# Design review of a nanobody against a Bacillaceae CYTH domain protein

The starting design was a 119-residue nanobody (VHH), modelled with all three CDR loops in contact with a CYTH domain-containing protein from Bacillaceae. All structures and binding effects here are model predictions, and experiments might show something different.

Target sequence: MHQEIEIELKNLLTAAEFATVRAAFGLDDGAFFRQENYYFDTSSFALKEQAAALRIRAKEGRFTLTLKQTRADGSLLETHESITPSEAEALLAGAPLRGTIAVLLSEMGVNPQEVRYFGSLVTDRAEWPHEGGTLCLDHNRYLQREDYELEYEVDHVEAGEKRFLRLLGALGIPRRPAPNKIARFYARKKEMEERR

Starting nanobody: QVQLQESGGGLVQAGGSLRLSCAASGTIISVTDMGWYRQAPGKQREWVAGIYSSGRLEYADFVKGRFTISRDNAKNTVFLQMNSLKPEDTAVYYCNRGFQPRGRNRNPWGKGTQVTVSS

Structure prediction before any mutation:
Amino acid sequence: MHQEIEIELKNLLTAAEFATVRAAFGLDDGAFFRQENYYFDTSSFALKEQAAALRIRAKEGRFTLTLKQTRADGSLLETHESITPSEAEALLAGAPLRGTIAVLLSEMGVNPQEVRYFGSLVTDRAEWPHEGGTLCLDHNRYLQREDYELEYEVDHVEAGEKRFLRLLGALGIPRRPAPNKIARFYARKKEMEERR
Amino acid sequence: QVQLQESGGGLVQAGGSLRLSCAASGTIISVTDMGWYRQAPGKQREWVAGIYSSGRLEYADFVKGRFTISRDNAKNTVFLQMNSLKPEDTAVYYCNRGFQPRGRNRNPWGKGTQVTVSS
């Protein structure tokens, strides 16, 4: 089990802007790795209502269970637990959560027994250091939609925002703040249901 | 297909100076953090100096005061001016994209340029 505090800045990109970032940083196909995010919540979306998220991320044969909790200052507390492929399969099939993340969920007033897999999102990601932080260039696919984003992980929000804006300005990319991936997933899911 | 070509190395007497160049293509150095590294025979590669995209500079403690990193954005080229050279500075010098003093640099390395300082 491992916990960390993260500050992430996000900017949605058009496909053309994604290509602009790729070219500026020389990111060929080999710079990208695929990861899959499997999202978990209760049927009433109790984690969403608390600005929290639970996922399994599959990346390069590794599976990580992560609880994200939004702190009062807007930063993220991330609790990570490495899990085996068989543990990941069991959770995806409906086995109850156990261990430290189950305890954290209970402390939030969320019954771990009610938390179930509800959807997945595939990301092709390149990441590299920038001005003491980390840039991530993402191509996401979910629910018959794709989008593109640039994320900037930083240690200080104000300094990070200035650095991010300078980069976007240098590349001719307007600022488009974005909800996180799971929030966009929820919005798309609702949109598809309304079109039924 | 980023290409980085180091040049400017050579044989120099102790106390002398050299200016290394790193010509880049396939990436825009004005938006990229760039670093110089070196590797002496039998030793691990070590970070020497860095220039952030902002233009802010950082140096390893062992070379501070003797070396200056700079860039020419119009030529997409990074430089390392090395003064007051010592025999201990003998190494192959490399440039690369990104630097983290404690972090991983997974970008491919070029051939580098040999610097030899004689006493």

Residues are numbered sequentially along each chain, without an antibody numbering scheme.

CDR1 lay against a helical patch of the target. Binder Thr27 and Ile28 hydrogen-bonded to the backbone of target Ala24, and binder Val31 rested on target Phe25 and Leu167. Nearby, framework Val2 touched target Gly26, and CDR3 Arg97 bonded to the backbone of target Phe25.

Another cluster surrounded Glu131, in a target loop. From the binder, Tyr52 lay against it, Ser53 and Ser54 hydrogen-bonded to it, Arg56 formed a salt bridge with it, and Asp33 bonded to its backbone. Binder Gln100 reached target Pro129 on the adjoining strand.

A script chose the substitutions. Each mutant was built on, and compared with, the best design so far, called the parent sequence.

## 1. Ser54 to Gln and Gly98 to Leu

Ser54 in CDR2 bonded to target Glu131 through backbone and side chain, while Gly98 in CDR3 only grazed target Pro129. The mutant ranked far lower and was dropped. It had no reliable pose, so new contacts could not be read. Both substitutions added bulk, and either may have crowded the interface.

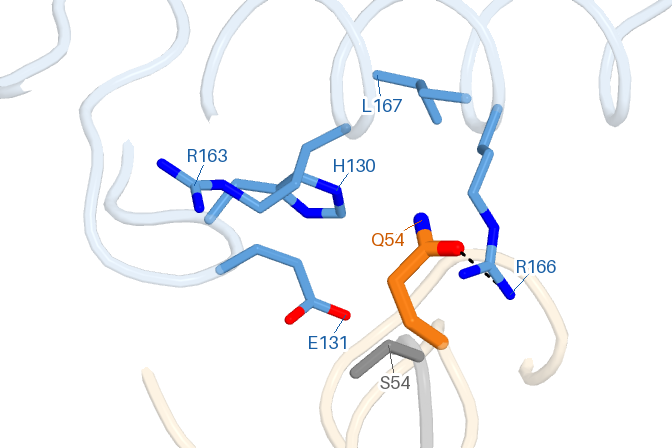
Ser54 to Gln near target His130, Glu131, Arg163 and Arg166, with the old side chain in gray, the new one in orange and the target in blue. Only one of the repeated predictions is pictured each time, with dashes for its possible hydrogen bonds; a bond that most other predictions lack is treated as absent in the text.

## 2. Asp33 to Phe and Ser53 to Arg

Asp33 in CDR1 touched target His130 and bonded to the backbone of Glu131, despite their like charges. Ser53 also hydrogen-bonded to that glutamate. The predicted effect was strongly negative, and no dependable binding mode emerged. Phenylalanine cannot reproduce aspartate's side-chain hydrogen bonding, and arginine may have been too long despite its complementary charge.

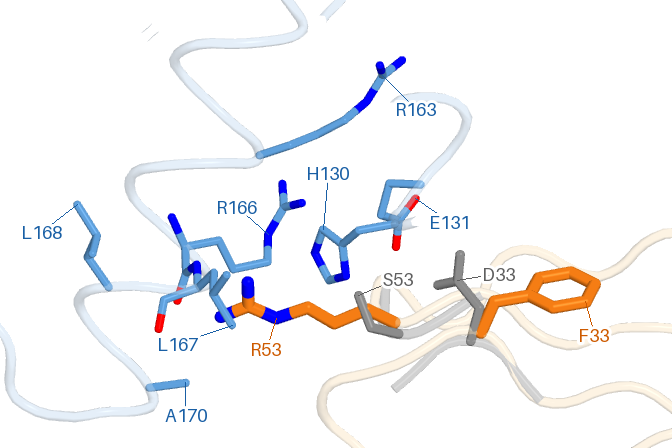
Asp33 to Phe and Ser53 to Arg, laid onto the parent's pose near target His130, Glu131, Arg163 and Leu167.

## 3. Ile28 to Leu and Thr32 to Asn

In CDR1, Ile28 rested on target Ala24 and shared a backbone hydrogen bond with it, while Thr32 brushed target Ala24 and Phe25. The mutant ranked about level with the parent sequence, which was retained.

Leu28 kept the isoleucine's contacts, and Asn32 settled against target Phe25. Binder Thr27 gained a bond to the Phe25 backbone, Val31 reached target Ala24, and Arg104 paired with target Glu127. These additions brought no net predicted benefit.

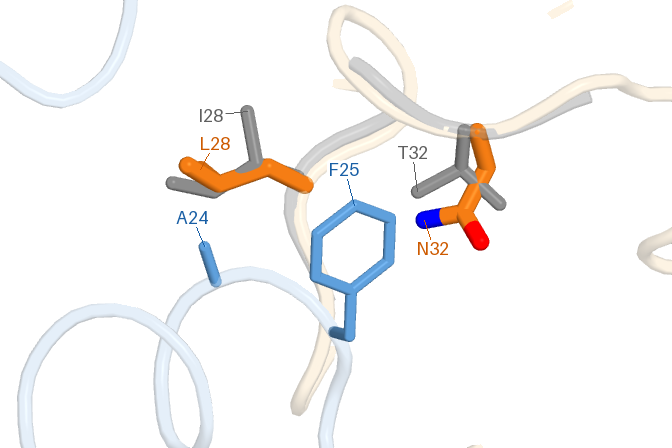
Ile28 to Leu and Thr32 to Asn beside target Ala24 and Phe25.

## 4. Thr27 to Glu and Ile28 to Val

Thr27 and Ile28 both bonded to the backbone of target Ala24, with Ile28 also lying against that residue. This pair was expected to hurt binding and was not kept.

Val28 preserved the existing contacts, but Glu27 lost the hydrogen bond and leaned on target Phe25 and Gly26. Binder Thr32 gained contact with Phe25, Val2 left Gly26, and Arg106 approached the similarly charged target Lys59. The loss of threonine's hydroxyl as a hydrogen-bond donor was a plausible cause, though it was not isolated.

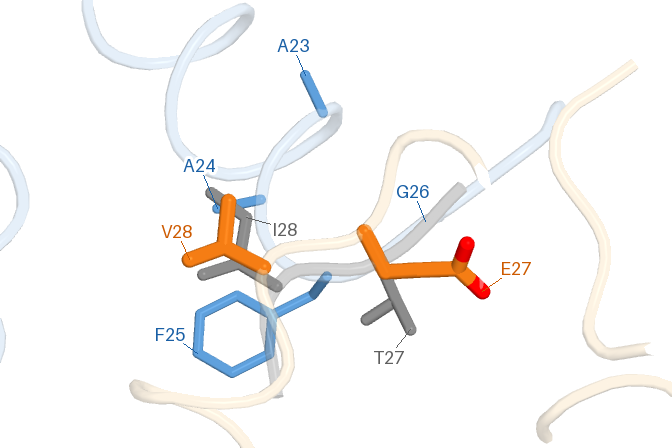
Thr27 to Glu and Ile28 to Val beside target Ala23, Ala24, Phe25 and Gly26.

## 5. Ser54 to Trp and Gly98 to Phe

Aromatic residues replaced Ser54, a hydrogen-bond partner of target Glu131, and Gly98, at the edge of target Pro129. The mutant ranked far below the parent sequence and could not be placed with confidence. As in mutant 1, crowding at either position was possible, as was a loss of the backbone freedom that glycine allows.

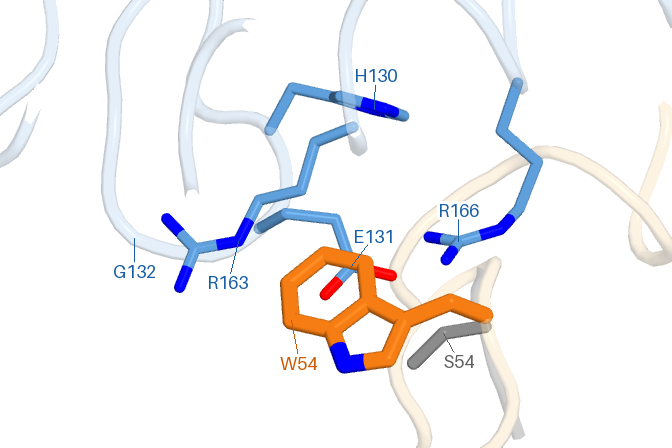
Ser54 to Trp, laid onto the parent's pose near target His130, Glu131, Gly132 and Arg166.

## 6. Ser54 to Asp

Only Ser54 changed, exchanging the hydroxyl that bonded to target Glu131 for a carboxylate. The substitution was expected to hurt badly, and the pose became uncertain. Repulsion between the new aspartate and the target's glutamate was the likely reason.

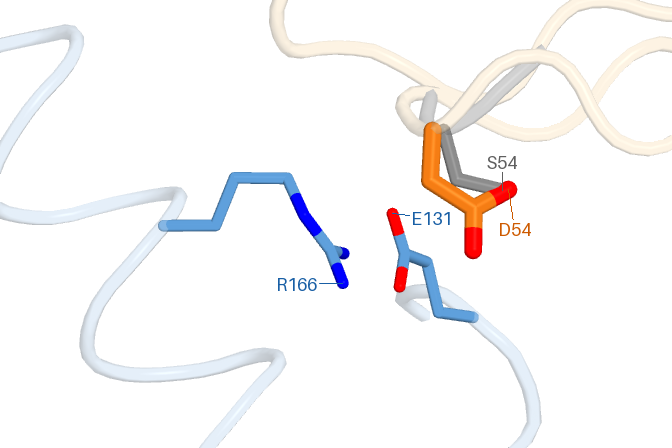
Ser54 to Asp beside target Glu131 and Arg166.

## 7. Asp33 to Gly and Phe99 to Leu

Asp33 contacted target His130 and the Glu131 backbone, whereas Phe99 in CDR3 made only a glancing contact with target Pro129. The predicted effect was sharply negative, with no trustworthy pose. Glycine removed a like charge but also the side chain that reached the target loop. The smaller residue at 99 could also have unsettled CDR3.

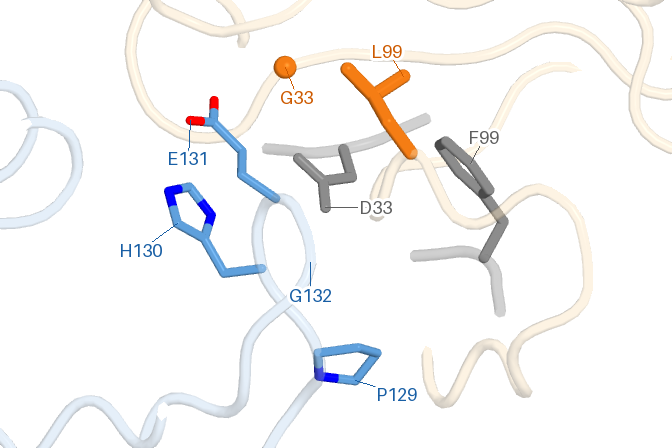
Asp33 to Gly and Phe99 to Leu near target Pro129, His130, Glu131 and Gly132.

## 8. Val31 to Tyr and Gly98 to Leu

Val31 sat against the hydrophobic target residues Phe25 and Leu167, and Gly98 skimmed target Pro129. This mutant ranked much lower and lacked a credible pose. Tyrosine may have been too large for the valine's niche, but Leu98 was also present in mutant 1 and could explain both results.

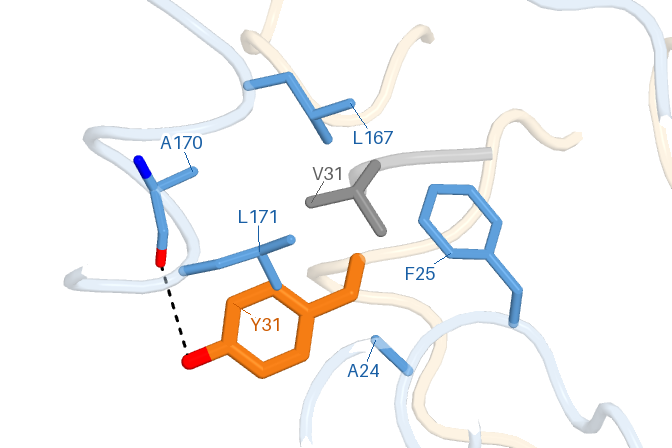
Val31 to Tyr among target Ala24, Phe25, Leu167, Ala170 and Leu171.

## 9. Arg56 to Asp and Asn105 to Tyr

Arg56 formed a salt bridge with target Glu131 while lying near the positive target Arg163. Asn105 in CDR3 had no lasting target contact. Together the substitutions were expected to hurt considerably.

The nanobody shifted, and Asp56 held no stable contact. Tyr105 bonded to the backbones of target Gly26 and Gly30 and lay on target Asp28 and Ala31. Binder Thr32 and Phe99 met target Phe25, and Phe99 also reached target Trp128, but Asp33 lost its hold on target His130 and Glu131. The new contacts apparently did not compensate, and a negative charge near Glu131 may have driven the shift.

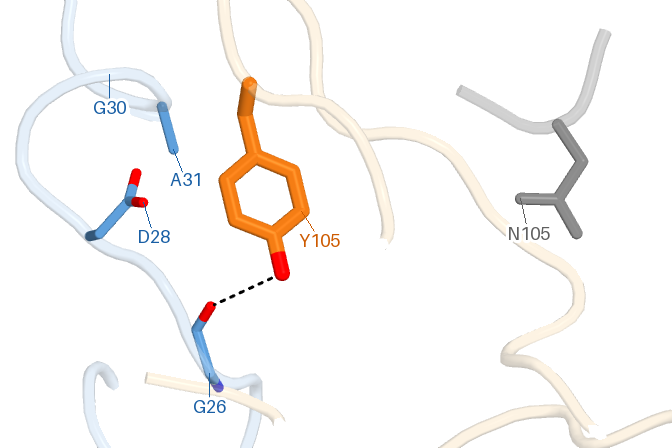
Asn105 to Tyr near target Gly26, Asp28, Gly30 and Ala31, with the parent laid onto the new pose.

## 10. Asp33 to Glu and Ser54 to Ala

Both original residues hydrogen-bonded to target Glu131, and Asp33 also touched target His130. The mutant ranked far lower, without a settled binding mode. Glutamate kept the charge at 33, but its extra length may have spoiled the backbone bond. Alanine's separate effect was unknown.

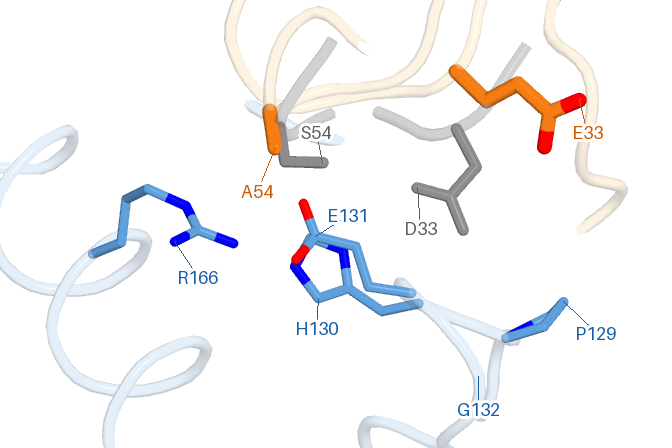
Asp33 to Glu and Ser54 to Ala near target His130, Glu131, Gly132 and Arg166.

## 11. Asp33 to Pro and Ser54 to Asp

The same partners of target Glu131 were replaced, now with a rigid proline and an acid. A large negative effect was predicted, and the placement was again unreliable. Asp54 had done as much alone in mutant 6, so little could be learned about the proline.

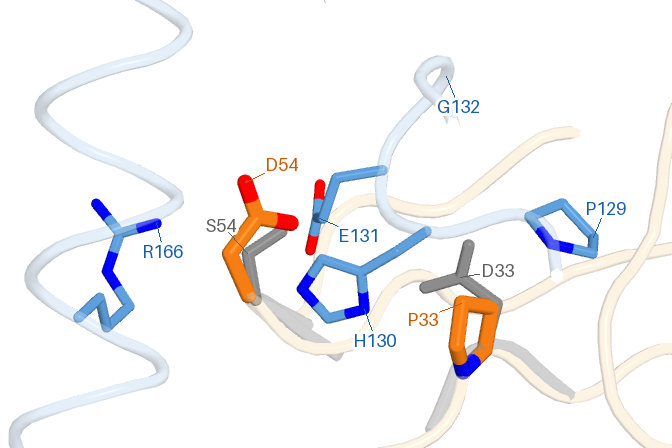
Asp33 to Pro and Ser54 to Asp, laid onto the parent's pose near target His130, Glu131 and Arg166.

## 12. Ser54 to Gly

This substitution removed the serine side chain that bonded to target Glu131. The predicted effect was roughly neutral, and the starting design remained the parent sequence.

Gly54 retained the backbone hydrogen bond to the glutamate. The hydroxyl therefore seemed dispensable, suggesting that the earlier replacements suffered more from added bulk, charge or their accompanying substitutions than from its loss.

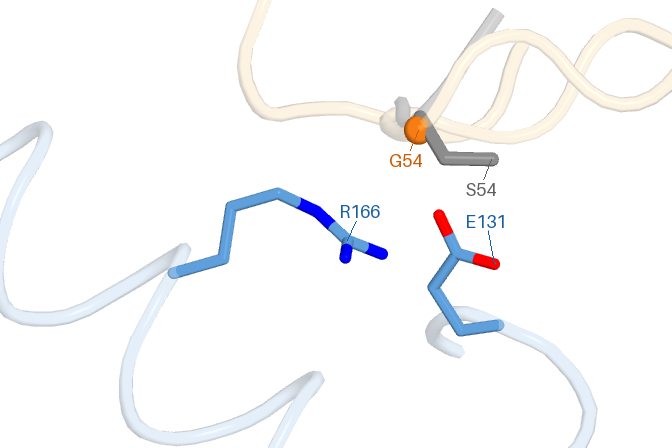
Ser54 to Gly beside target Glu131 and Arg166.

## 13. Thr32 to Asn and Arg97 to Tyr

Thr32 lightly touched target Ala24 and Phe25, and Arg97 bonded to the Phe25 backbone. The mutant ranked higher and became the parent sequence.

Asn32 bonded to the backbone of target Ala24 and lay against Phe25, while Tyr97 maintained the bond to Phe25. Binder Val31 gained contact with target Ala24, and Arg106 with target Trp128. At target Glu131, Ser53 traded its side-chain hydrogen bond for simple contact, and Arg56 lost its salt bridge.

A closer fit around the target helix probably outweighed those losses, since an asparagine amide suits exposed backbone carbonyls. Neither substitution was tested alone, and Asn32 had brought no gain alongside Leu28.

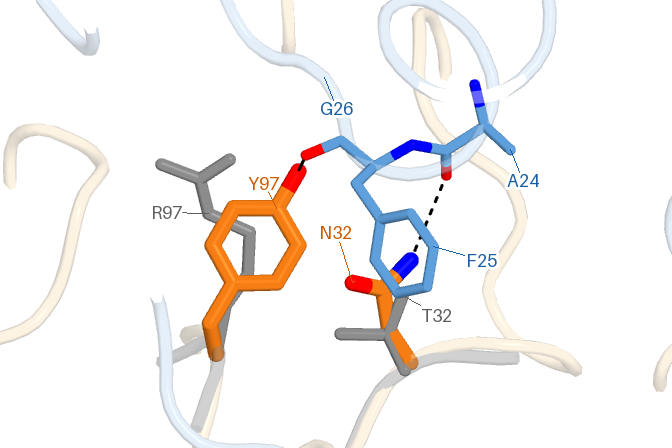
Thr32 to Asn and Arg97 to Tyr beside target Ala24, Phe25 and Gly26.

## 14. Ile29 to Val

Ile29 in CDR1 had no persistent contact with the target. Shortening it was expected to help, so Val29 was carried forward. The valine made no steady contact either, leaving the gain unexplained by the interface. An effect on the shape of CDR1 was possible.

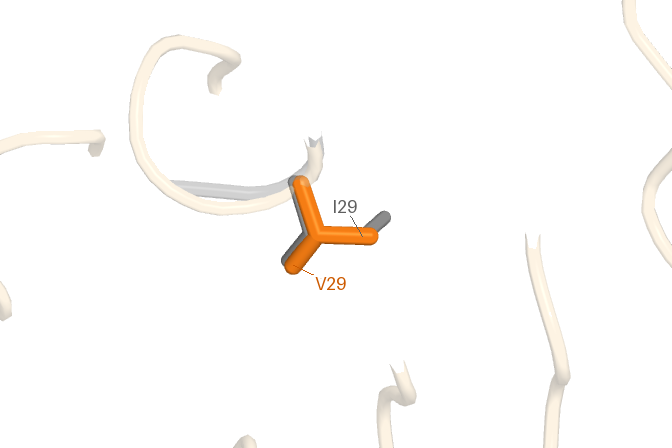
Ile29 to Val, with no target residue close enough to be drawn.

## 15. Ile28 to Leu and Ser54 to Gly

Ile28 still rested on and bonded to target Ala24, and Ser54 still bonded to target Glu131. The predicted effect was negative, so both were left unchanged in the parent sequence.

Leu28 kept its contacts, Gly54 kept its backbone bond, and Thr27 gained a bond to the backbone of target Phe25. However, Asn32 and Tyr97 lost their bonds to the target backbone, and Arg106 lost a contact with target Leu27. Because Gly54 had been neutral on the earlier parent, a subtle repositioning of CDR1 by Leu28 was the likelier cause. Asn32 had lacked its bond beside Leu28 in mutant 3 as well.

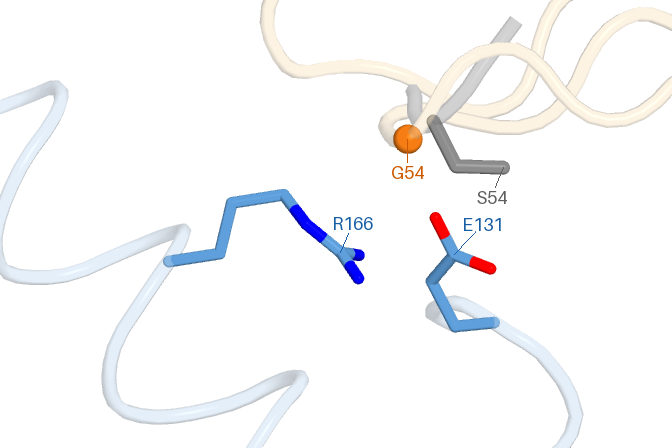
Ser54 to Gly, shown with target Glu131 and Arg166.

## 16. Asp33 to Tyr and Arg56 to Tyr

In this parent, Asp33 bonded to the backbone of target Glu131, which Arg56 now only grazed. The mutant ranked far lower and yielded no convincing pose. With Arg56 making so little contact, the loss of Asp33 was the stronger suspect, although either ring could have crowded the target loop.

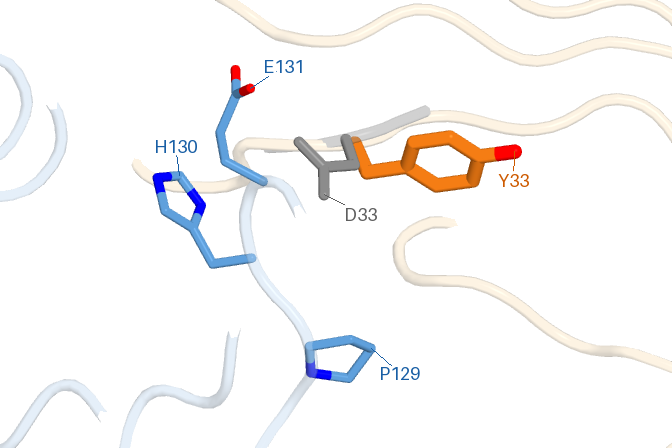
Asp33 to Tyr, laid onto the parent's pose near target Pro129, His130 and Glu131.

## 17. Gln100 to Pro and Arg102 to Gly

Neither CDR3 residue held a steady target contact in the parent sequence. The predicted effect was positive, and both substitutions were kept.

Pro100 brushed target Pro129, and Gly102 lightly touched target Trp128 and Pro129. Binder Arg56 lay near target Arg163 again, and Arg106 lost contact with target Leu27. These small changes hardly explained the gain. Proline restricts a backbone and glycine permits tight turns, so the pair may have favored a loop shape suited to the target strand.

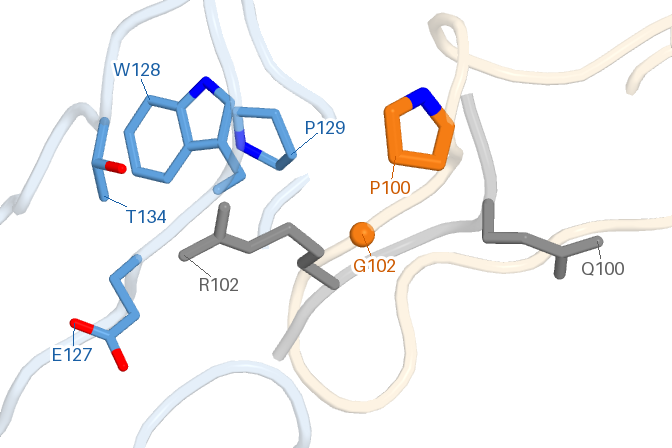
Gln100 to Pro and Arg102 to Gly near target Glu127, Trp128, Pro129 and Thr134.

## The resulting design

Mutant 17 was the best design overall. It ranked far higher than the start and had a confidently predicted interface, carrying Ile29 to Val, Thr32 to Asn, Arg97 to Tyr, Gln100 to Pro and Arg102 to Gly.

Final nanobody: QVQLQESGGGLVQAGGSLRLSCAASGTIVSVNDMGWYRQAPGKQREWVAGIYSSGRLEYADFVKGRFTISRDNAKNTVFLQMNSLKPEDTAVYYCNYGFPPGGRNRNPWGKGTQVTVSS

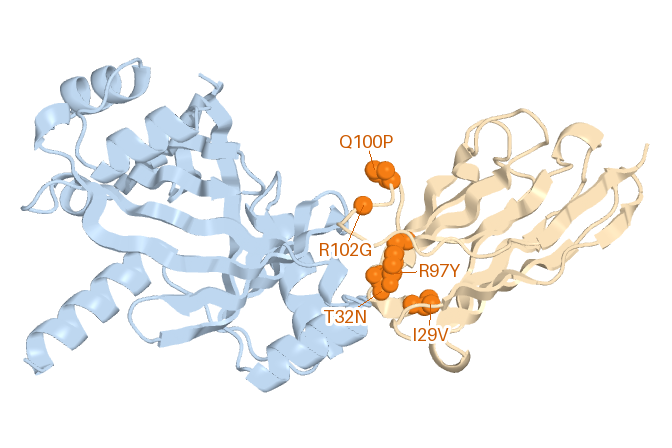
The whole final complex, with the target in pale blue, the binder in pale orange and the side chains that differ from the start as orange spheres.

## What the predictions favor on this target

Around target Ala24 and Phe25, the predictions favored backbone hydrogen bonds supported by compact hydrophobic contacts. Binder Thr27, Asn32 and Tyr97 supplied polar groups, Ile28 contributed its backbone and a branched side chain, and Val31 fitted against target Phe25 and Leu167. Leucine at 28 appeared less compatible with this network.

Around target Glu131, they favored short residues: Asp33, Ser53 and Ser54, beside Tyr52. Glycine was tolerated at 54 in the starting design, while aspartate there was the clearest substitution to avoid. Every mutant that replaced Asp33 or enlarged Gly98 ranked far lower, though always with a second change. The Arg56 salt bridge appeared dispensable, but an acid there was suspect.

In the final model, binder Arg104 lay on target Gly30, Ala31 and Phe33 and formed a salt bridge with Glu60. Binder Asn105 touched target Gly30, and Arg106 rested on target Trp128 and bonded to the Phe25 backbone. The predictions favored Val29 and the Pro100 and Gly102 pair, all with little direct contact, and generally disfavored added bulk or negative charge around the target's Glu131 loop.